# Varying a minibinder against a bacterial TfoX protein

Our target is a bacterial TfoX N-terminal domain-containing protein.

Target sequence: MPAKHDGFKDFVLDQLSDMSGVRCRAMFGGHGLYRGTAFFGIIHKGRLYFKVTPRTVARYKNHGMAPFRPNAKQTLSSFYEVPVEIIEDAEQVIDWAVASVPR

Starting binder: MENLSPGEREERIRREVEEATEEIMVAYIKLMARWPENGESREKIEALHKIDDKMIELREQGKASKEELEKGKRYLESQ

Folding the sequences together gives this model.
């Protein structure tokens, strides 16, 4: 039975635990991350993606990250993969997540 | 191509459902990325969450069909 738990999802949520108001909700094909009602992130097939803006996208590119491609036909340029070295550092992943939340 | 064993047919169907699920996910993300600020947006979000909940239930029961996923996609695209 596909588990209701996703080990990567649980790890990401733990890393974000000091960020107030984060909620994770199952969605088609993955999980969505919200702060309150503001959608800012995607967990899909063991990878984490944050919403980017013109001000934040450069640091993703500087880490060699690419836009979210959920399948061979589609690219969602508003979301970029979060580097694993950022995910593994709770302070950095929270900093990147806060910057991804729409104001 | 049509020479698939029963196990291979099950795997092809599983992949087709997964691909359709990803298409619905993209439609959902596009809607949510436009995050609206009013009360109509909250009701719409709750309606979209109910669709998502139903699809999760169907997947857990092994009942998510391509047809049901296409219905959900059409609903999302109409929003």
């Amino acid at each position: 039975m596909p588990a209701k738990h996703d080990g990567f999802k649980d790890f990401v949520l733990d890393q974000l635990s000091d960020m107030s108001g984060v909620r994770c909700r199952a969605m088609f094909g993955g999980h969505g991350l919200y702060r309150g009602t503001a959608f800012f992130g995607i967990i899909h097939k063991g990878r984490l993606y944050f919403k980017v803006t013109p001000r934040t996208v450069a640091r993703y590119k500087n880490h060699g990250m690419a836009p979210f491609r959920p399948n061979a036909k589609q690219t969602l340029s508003s979301f970029y993969e979060v580097p694993v070295e950022i995910i593994e550092d709770a302070e950095q992943v929270i900093d990147w997540a806060v910057a991804s939340v729409p104001r | 191509m049509e020479n698939l064993s029963p196990g291979e047919r099950e795997e092809r169907i599983r992949r087709e459902v997964e691909e359709a699920t990803e298409e619905i996910m993209v439609a959902y993300i596009k809607l949510m990325a436009r995050w609206p600020e009013n009360g109509e947006s909250r009701e719409k979000i709750e309606a979209l969450h109910k669709i998502d909940d139903k699809m999760i239930e169907l997947r857990e029961q092994g009942k998510a069909s391509k047809e049901e996923l296409e219905k959900g996609k059409r609903y999302l695209e109409s929003q």

Every structure here, and every verdict on whether a change helps, harms or preserves binding, is computed rather than measured.

## Around target R25 and F28

We begin with D53T, in the binder's second helix, where the aspartate forms a salt bridge with target R25. The design ranks about level with the start, which remains our incumbent. Threonine hardly reaches R25, so the bridge seems to contribute little.

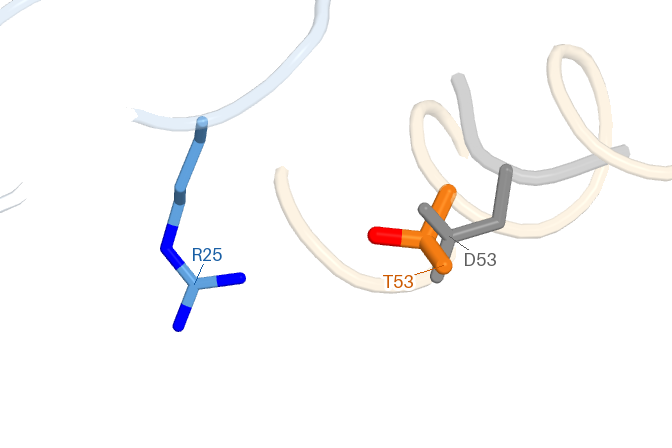
D53T beside target R25, with the old side chain gray, the new one orange and target residues blue. Each close-up shows one of several predicted models, with close polar atoms joined by dashes; a bond that most other predictions lack is treated as absent in the text.

Next comes I24F, in the first helix, where isoleucine rests against target F28. The modelled interface improves, and this becomes the incumbent. Phenylalanine meets the same ring, plausibly with a broader surface. Elsewhere, binder E37 gains a salt bridge to target K51 while hydrogen bonds to target Y34 and R25 disappear, so the cause may not be purely local.

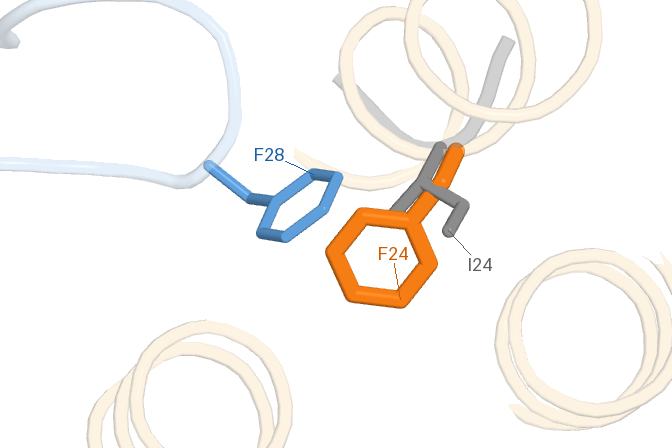
I24F with target F28.

## The target's P70–L76 loop and the strands near F39

V26E replaces a valine nestled against target P70, Q74 and L76. The design ranks lower, and valine stays. Glutamate hydrogen-bonds to Q74 and still touches L76, but loses P70. A charged group is probably a poor trade for a compact nonpolar one here.

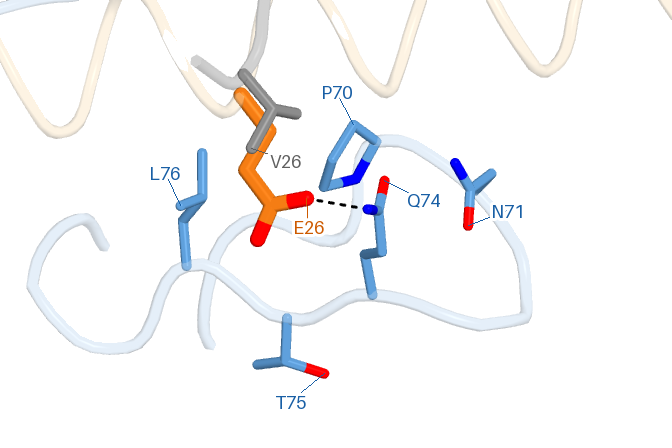
V26E among target P70, N71, Q74, T75 and L76.

Now take E22S. The glutamate makes a salt bridge with target K45 and touches target N71. The calculation favors the change, and we carry it forward. Serine keeps the N71 contact without the bridge. Perhaps a small polar residue fits more easily beside the loop, although the contacts don't establish that.

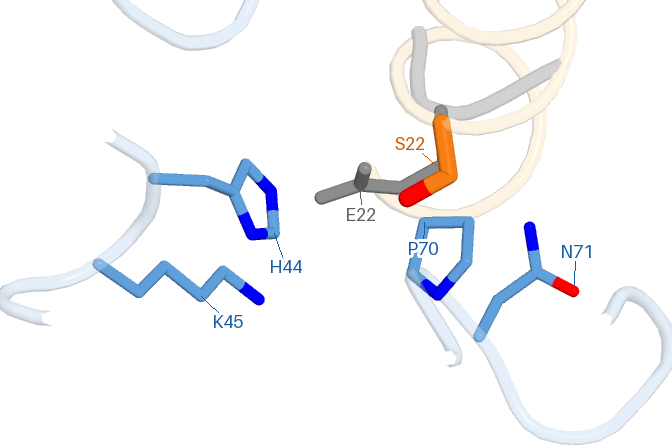
E22S with target H44, K45, P70 and N71.

With M32L, we exchange a methionine lying against target F39. The ranking holds steady, so the incumbent stands. Leucine touches F39 too, and apparently either aliphatic side chain can do this job.

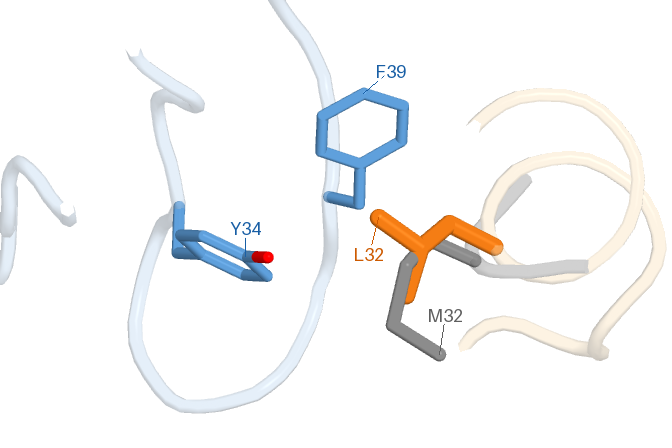
M32L beside target Y34 and F39.

E23I alters a glutamate that only grazes target N71 and Q74. This design is predicted to bind far worse, and we leave it behind. Isoleucine just brushes Q74, and binder H49 loses contact with target Y34. Those differences don't explain so large a drop.

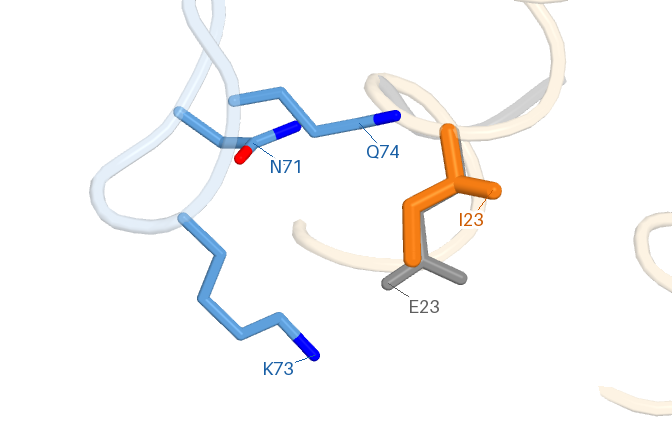
E23I near target N71, K73 and Q74.

E23Y+M32F changes that same glutamate along with the methionine against target F39. The pair is computed to be unfavorable, and neither change is kept. Tyrosine lies against target N71 and Q74, and phenylalanine against F39, but binder E19 loses its salt bridge to target K73. That loss may matter, though we cannot divide the blame between the changes.

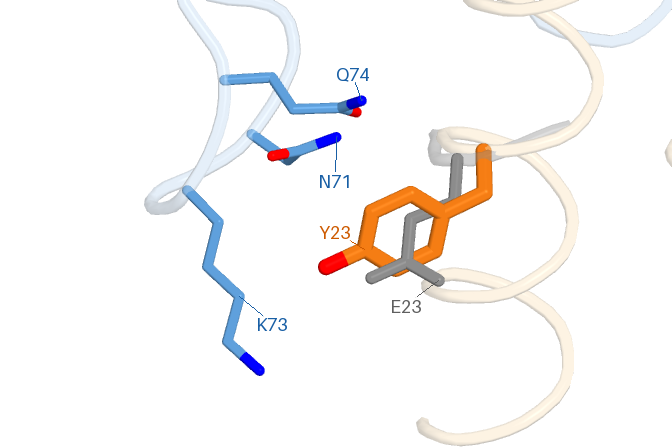
E23Y near target N71, K73 and Q74.

At the end of the first helix, P36L replaces a proline touching target P102. The design ranks higher and takes over as incumbent. Leucine settles against target T37 and F39, while binder A33 lets go of target K51 and F79. The new packing may outweigh those losses, or removing proline may ease the helix backbone.

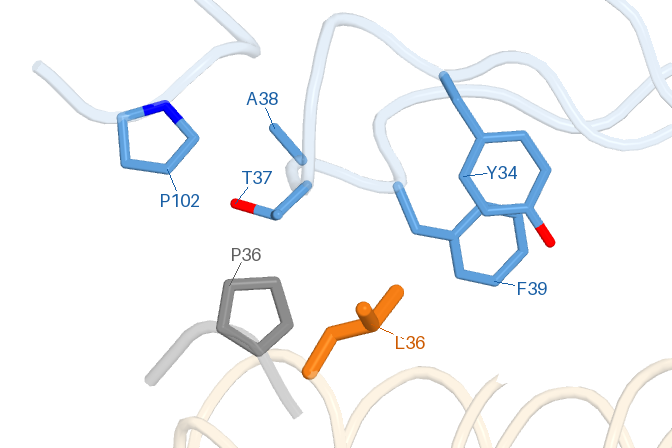
P36L with target Y34, T37, A38, F39 and P102.

## Target R25 and the surface from F39 to F79

D53N returns us to the aspartate paired with target R25. The calculation has no clear preference, so we keep aspartate. Asparagine makes only glancing contact with the arginine, again suggesting a dispensable salt bridge.

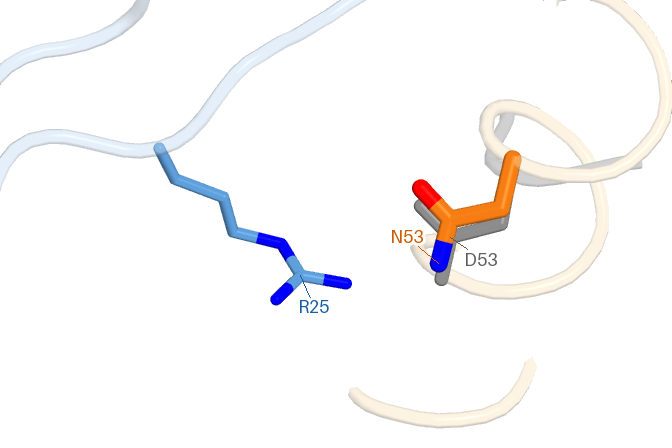
D53N beside target R25.

What about A33R, at an alanine that now only skims target F39? It ranks about the same, and alanine remains. Arginine hydrogen-bonds to target S78 and leans on target F79. The cost of ordering a long side chain, or of placing positive charge near target K51, may cancel these gains.

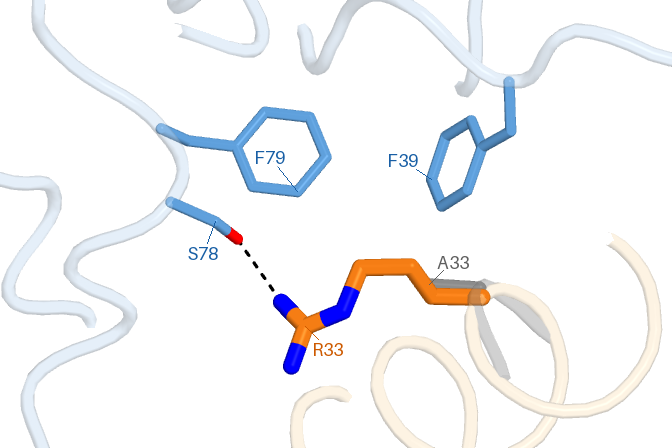
A33R with target F39, S78 and F79.

In I29M+L36P, we replace an isoleucine touching target M27, F39, I42 and L76, and the leucine against target T37 and F39. The modelled interface deteriorates sharply, and the incumbent stands. Methionine trades F39 for target F68, proline touches target A38 instead, and binder E18 loses its bridge to target K45. Withdrawing both residues from F39 could be costly, but since this also undoes a favorable change, methionine's own effect is unknown.

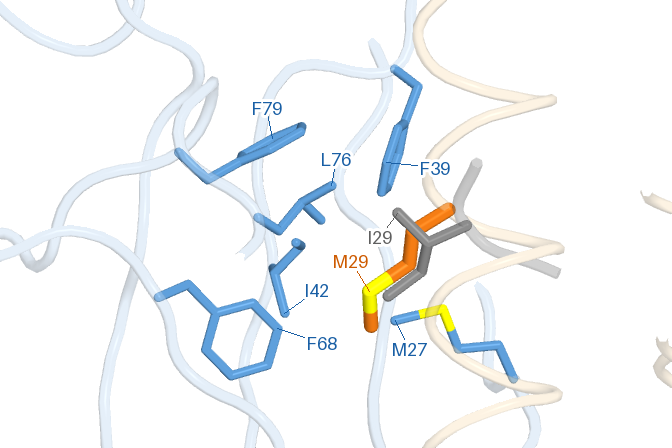
I29M among target M27, F39, I42, F68, L76 and F79.

M32Y puts a ring in place of a methionine that by now only brushes target Y34 and F39. The calculation disfavors it, so we drop it. Tyrosine contacts both residues and hydrogen-bonds to the backbone of target T37. These added contacts don't explain the result, though the ring may be awkward to accommodate.

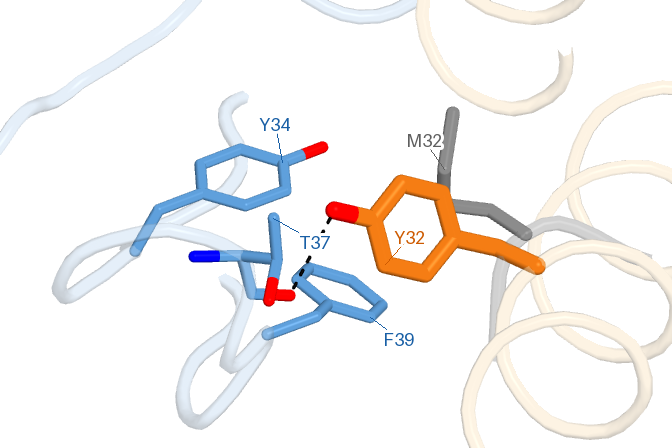
M32Y with target Y34, T37 and F39.

M32L+A33E changes that methionine and the neighboring alanine, each in faint contact with target F39. The design is predicted to bind better, and both changes enter the incumbent. Both new side chains meet F39, and glutamate also touches target F79, hydrogen-bonds to target S78 and forms a salt bridge with target K51. M32L alone was neutral, which points toward glutamate, but that comparison preceded P36L, so the credit stays with the pair.

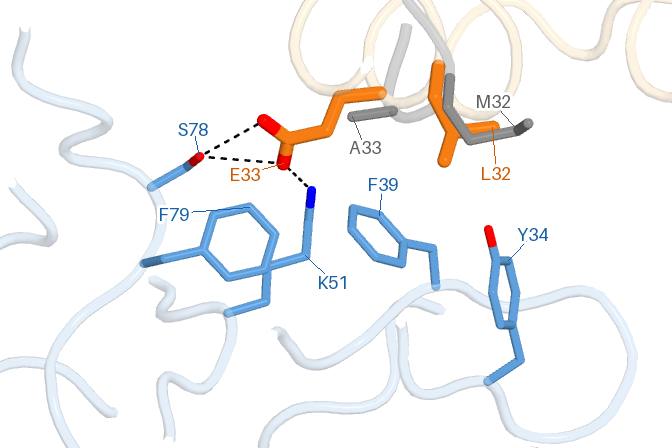
M32L+A33E with target Y34, F39, K51, S78 and F79.

E33Q then takes the charge off the glutamate that bridges to target K51. The ranking is essentially unchanged, and glutamate stays. Glutamine loses the bridge but preserves the contacts with target F39, F79 and S78, so shape and hydrogen bonding probably matter more here than negative charge.

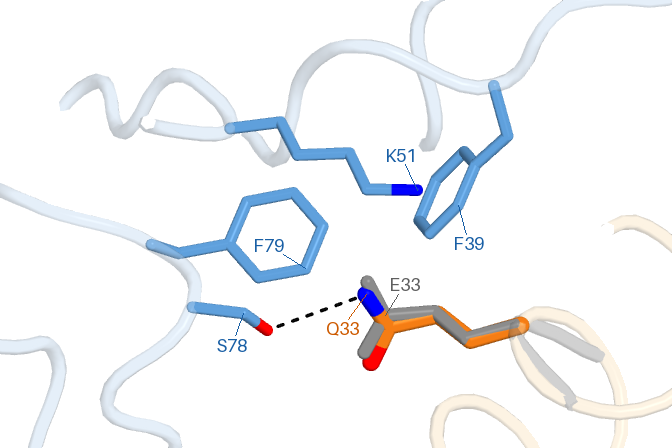
E33Q with target F39, K51, S78 and F79.

## The target's R25–G29 stretch

We move to the third helix for L69I, where leucine touches target F28. The change is computed to be favorable, and we adopt it. Isoleucine touches the same ring, while binder E18 gains packing against target K45 and binder S22 takes over from binder M25 at target P70. The branched side chain may subtly reseat the helices.

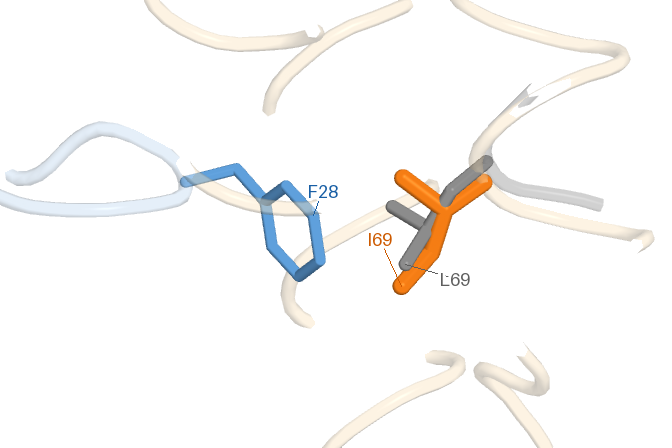
L69I beside target F28.

F24W+I56M alters the phenylalanine against target F28 and an isoleucine spanning target A26, M27 and F28. The design ranks alongside the incumbent, which we retain. Each new side chain keeps its predecessor's partners, suggesting room for different hydrophobic shapes, although opposing effects could be cancelling.

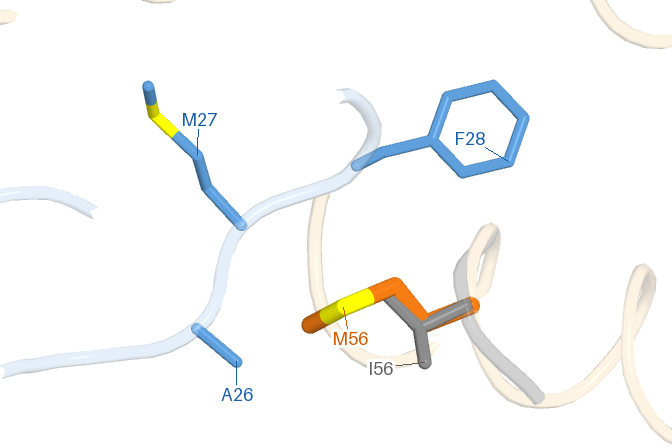
I56M with target A26, M27 and F28.

T21L replaces a threonine that also adjoins target F28. This design ranks lower, and threonine is retained. Leucine still meets the ring, but binder M25 leaves target M27 for target F28 and P70. The extra bulk may disturb how the first helix sits.

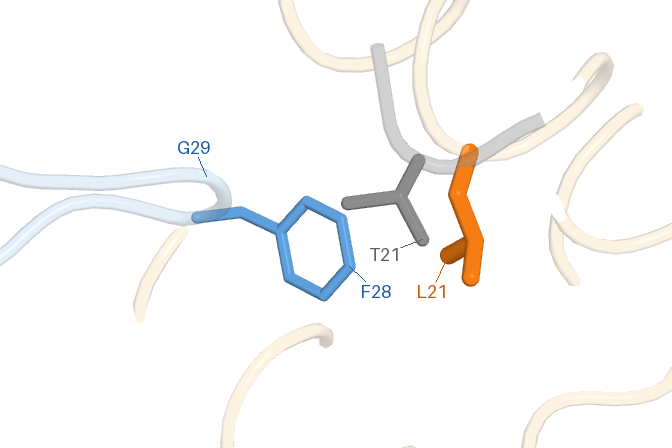
T21L beside target F28 and G29.

D53L puts a nonpolar side chain in place of the aspartate bridging to target R25. The computed effect is neutral, leaving the incumbent in place. Leucine scarcely touches R25, which pairs with binder E46 instead. Since threonine and asparagine are tolerated too, this position seems simply permissive.

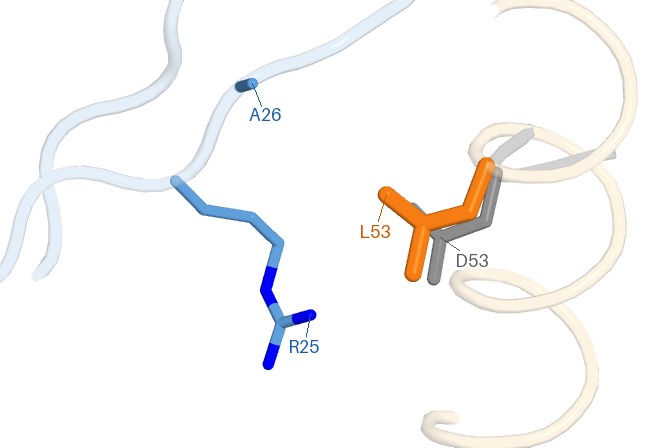
D53L with target R25 and A26.

## The interface as a whole

The best design carries E22S+I24F+M32L+A33E+P36L+L69I. It ranks far higher than the start, and its interface is predicted with confidence.

Final binder: MENLSPGEREERIRREVEEATSEFMVAYIKLLERWLENGESREKIEALHKIDDKMIELREQGKASKEEIEKGKRYLESQ

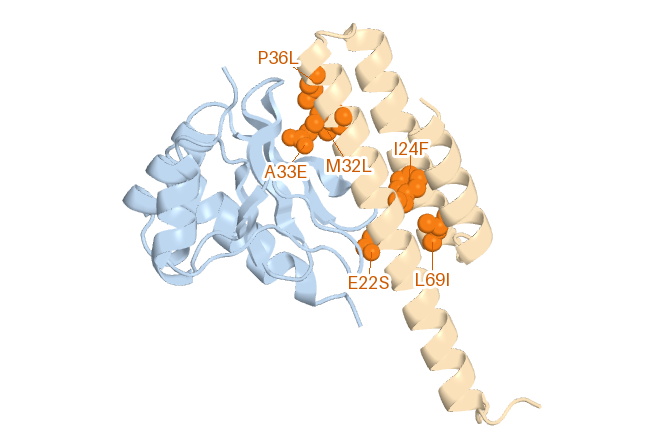
The final complex, with the target pale blue, the binder pale orange and side chains that differ from the start as orange spheres.

So what does this target want? The predictions favor a largely nonpolar enclosure for target F28, with an aromatic residue at binder position 24, isoleucine at 69 and threonine rather than leucine at 21, joined by binder M55 and I56. Along the first helix, binder M25, V26 and I29 cover the surface from target M27 to L76.

Near target F39, the calculations favor leucine at binder position 32 together with glutamate or glutamine at 33, reaching target S78 and F79. They also prefer leucine to proline at binder position 36, and a small serine to glutamate at 22.

The choices predicted to be worth avoiding in the binder are glutamate at 26, tyrosine at 32, isoleucine in place of E23, and the pairs E23Y+M32F and I29M+L36P. Salt bridges from binder positions 22, 33 and 53 all appear dispensable, so the predictions seem to reward a good fit more than charge pairing at those sites.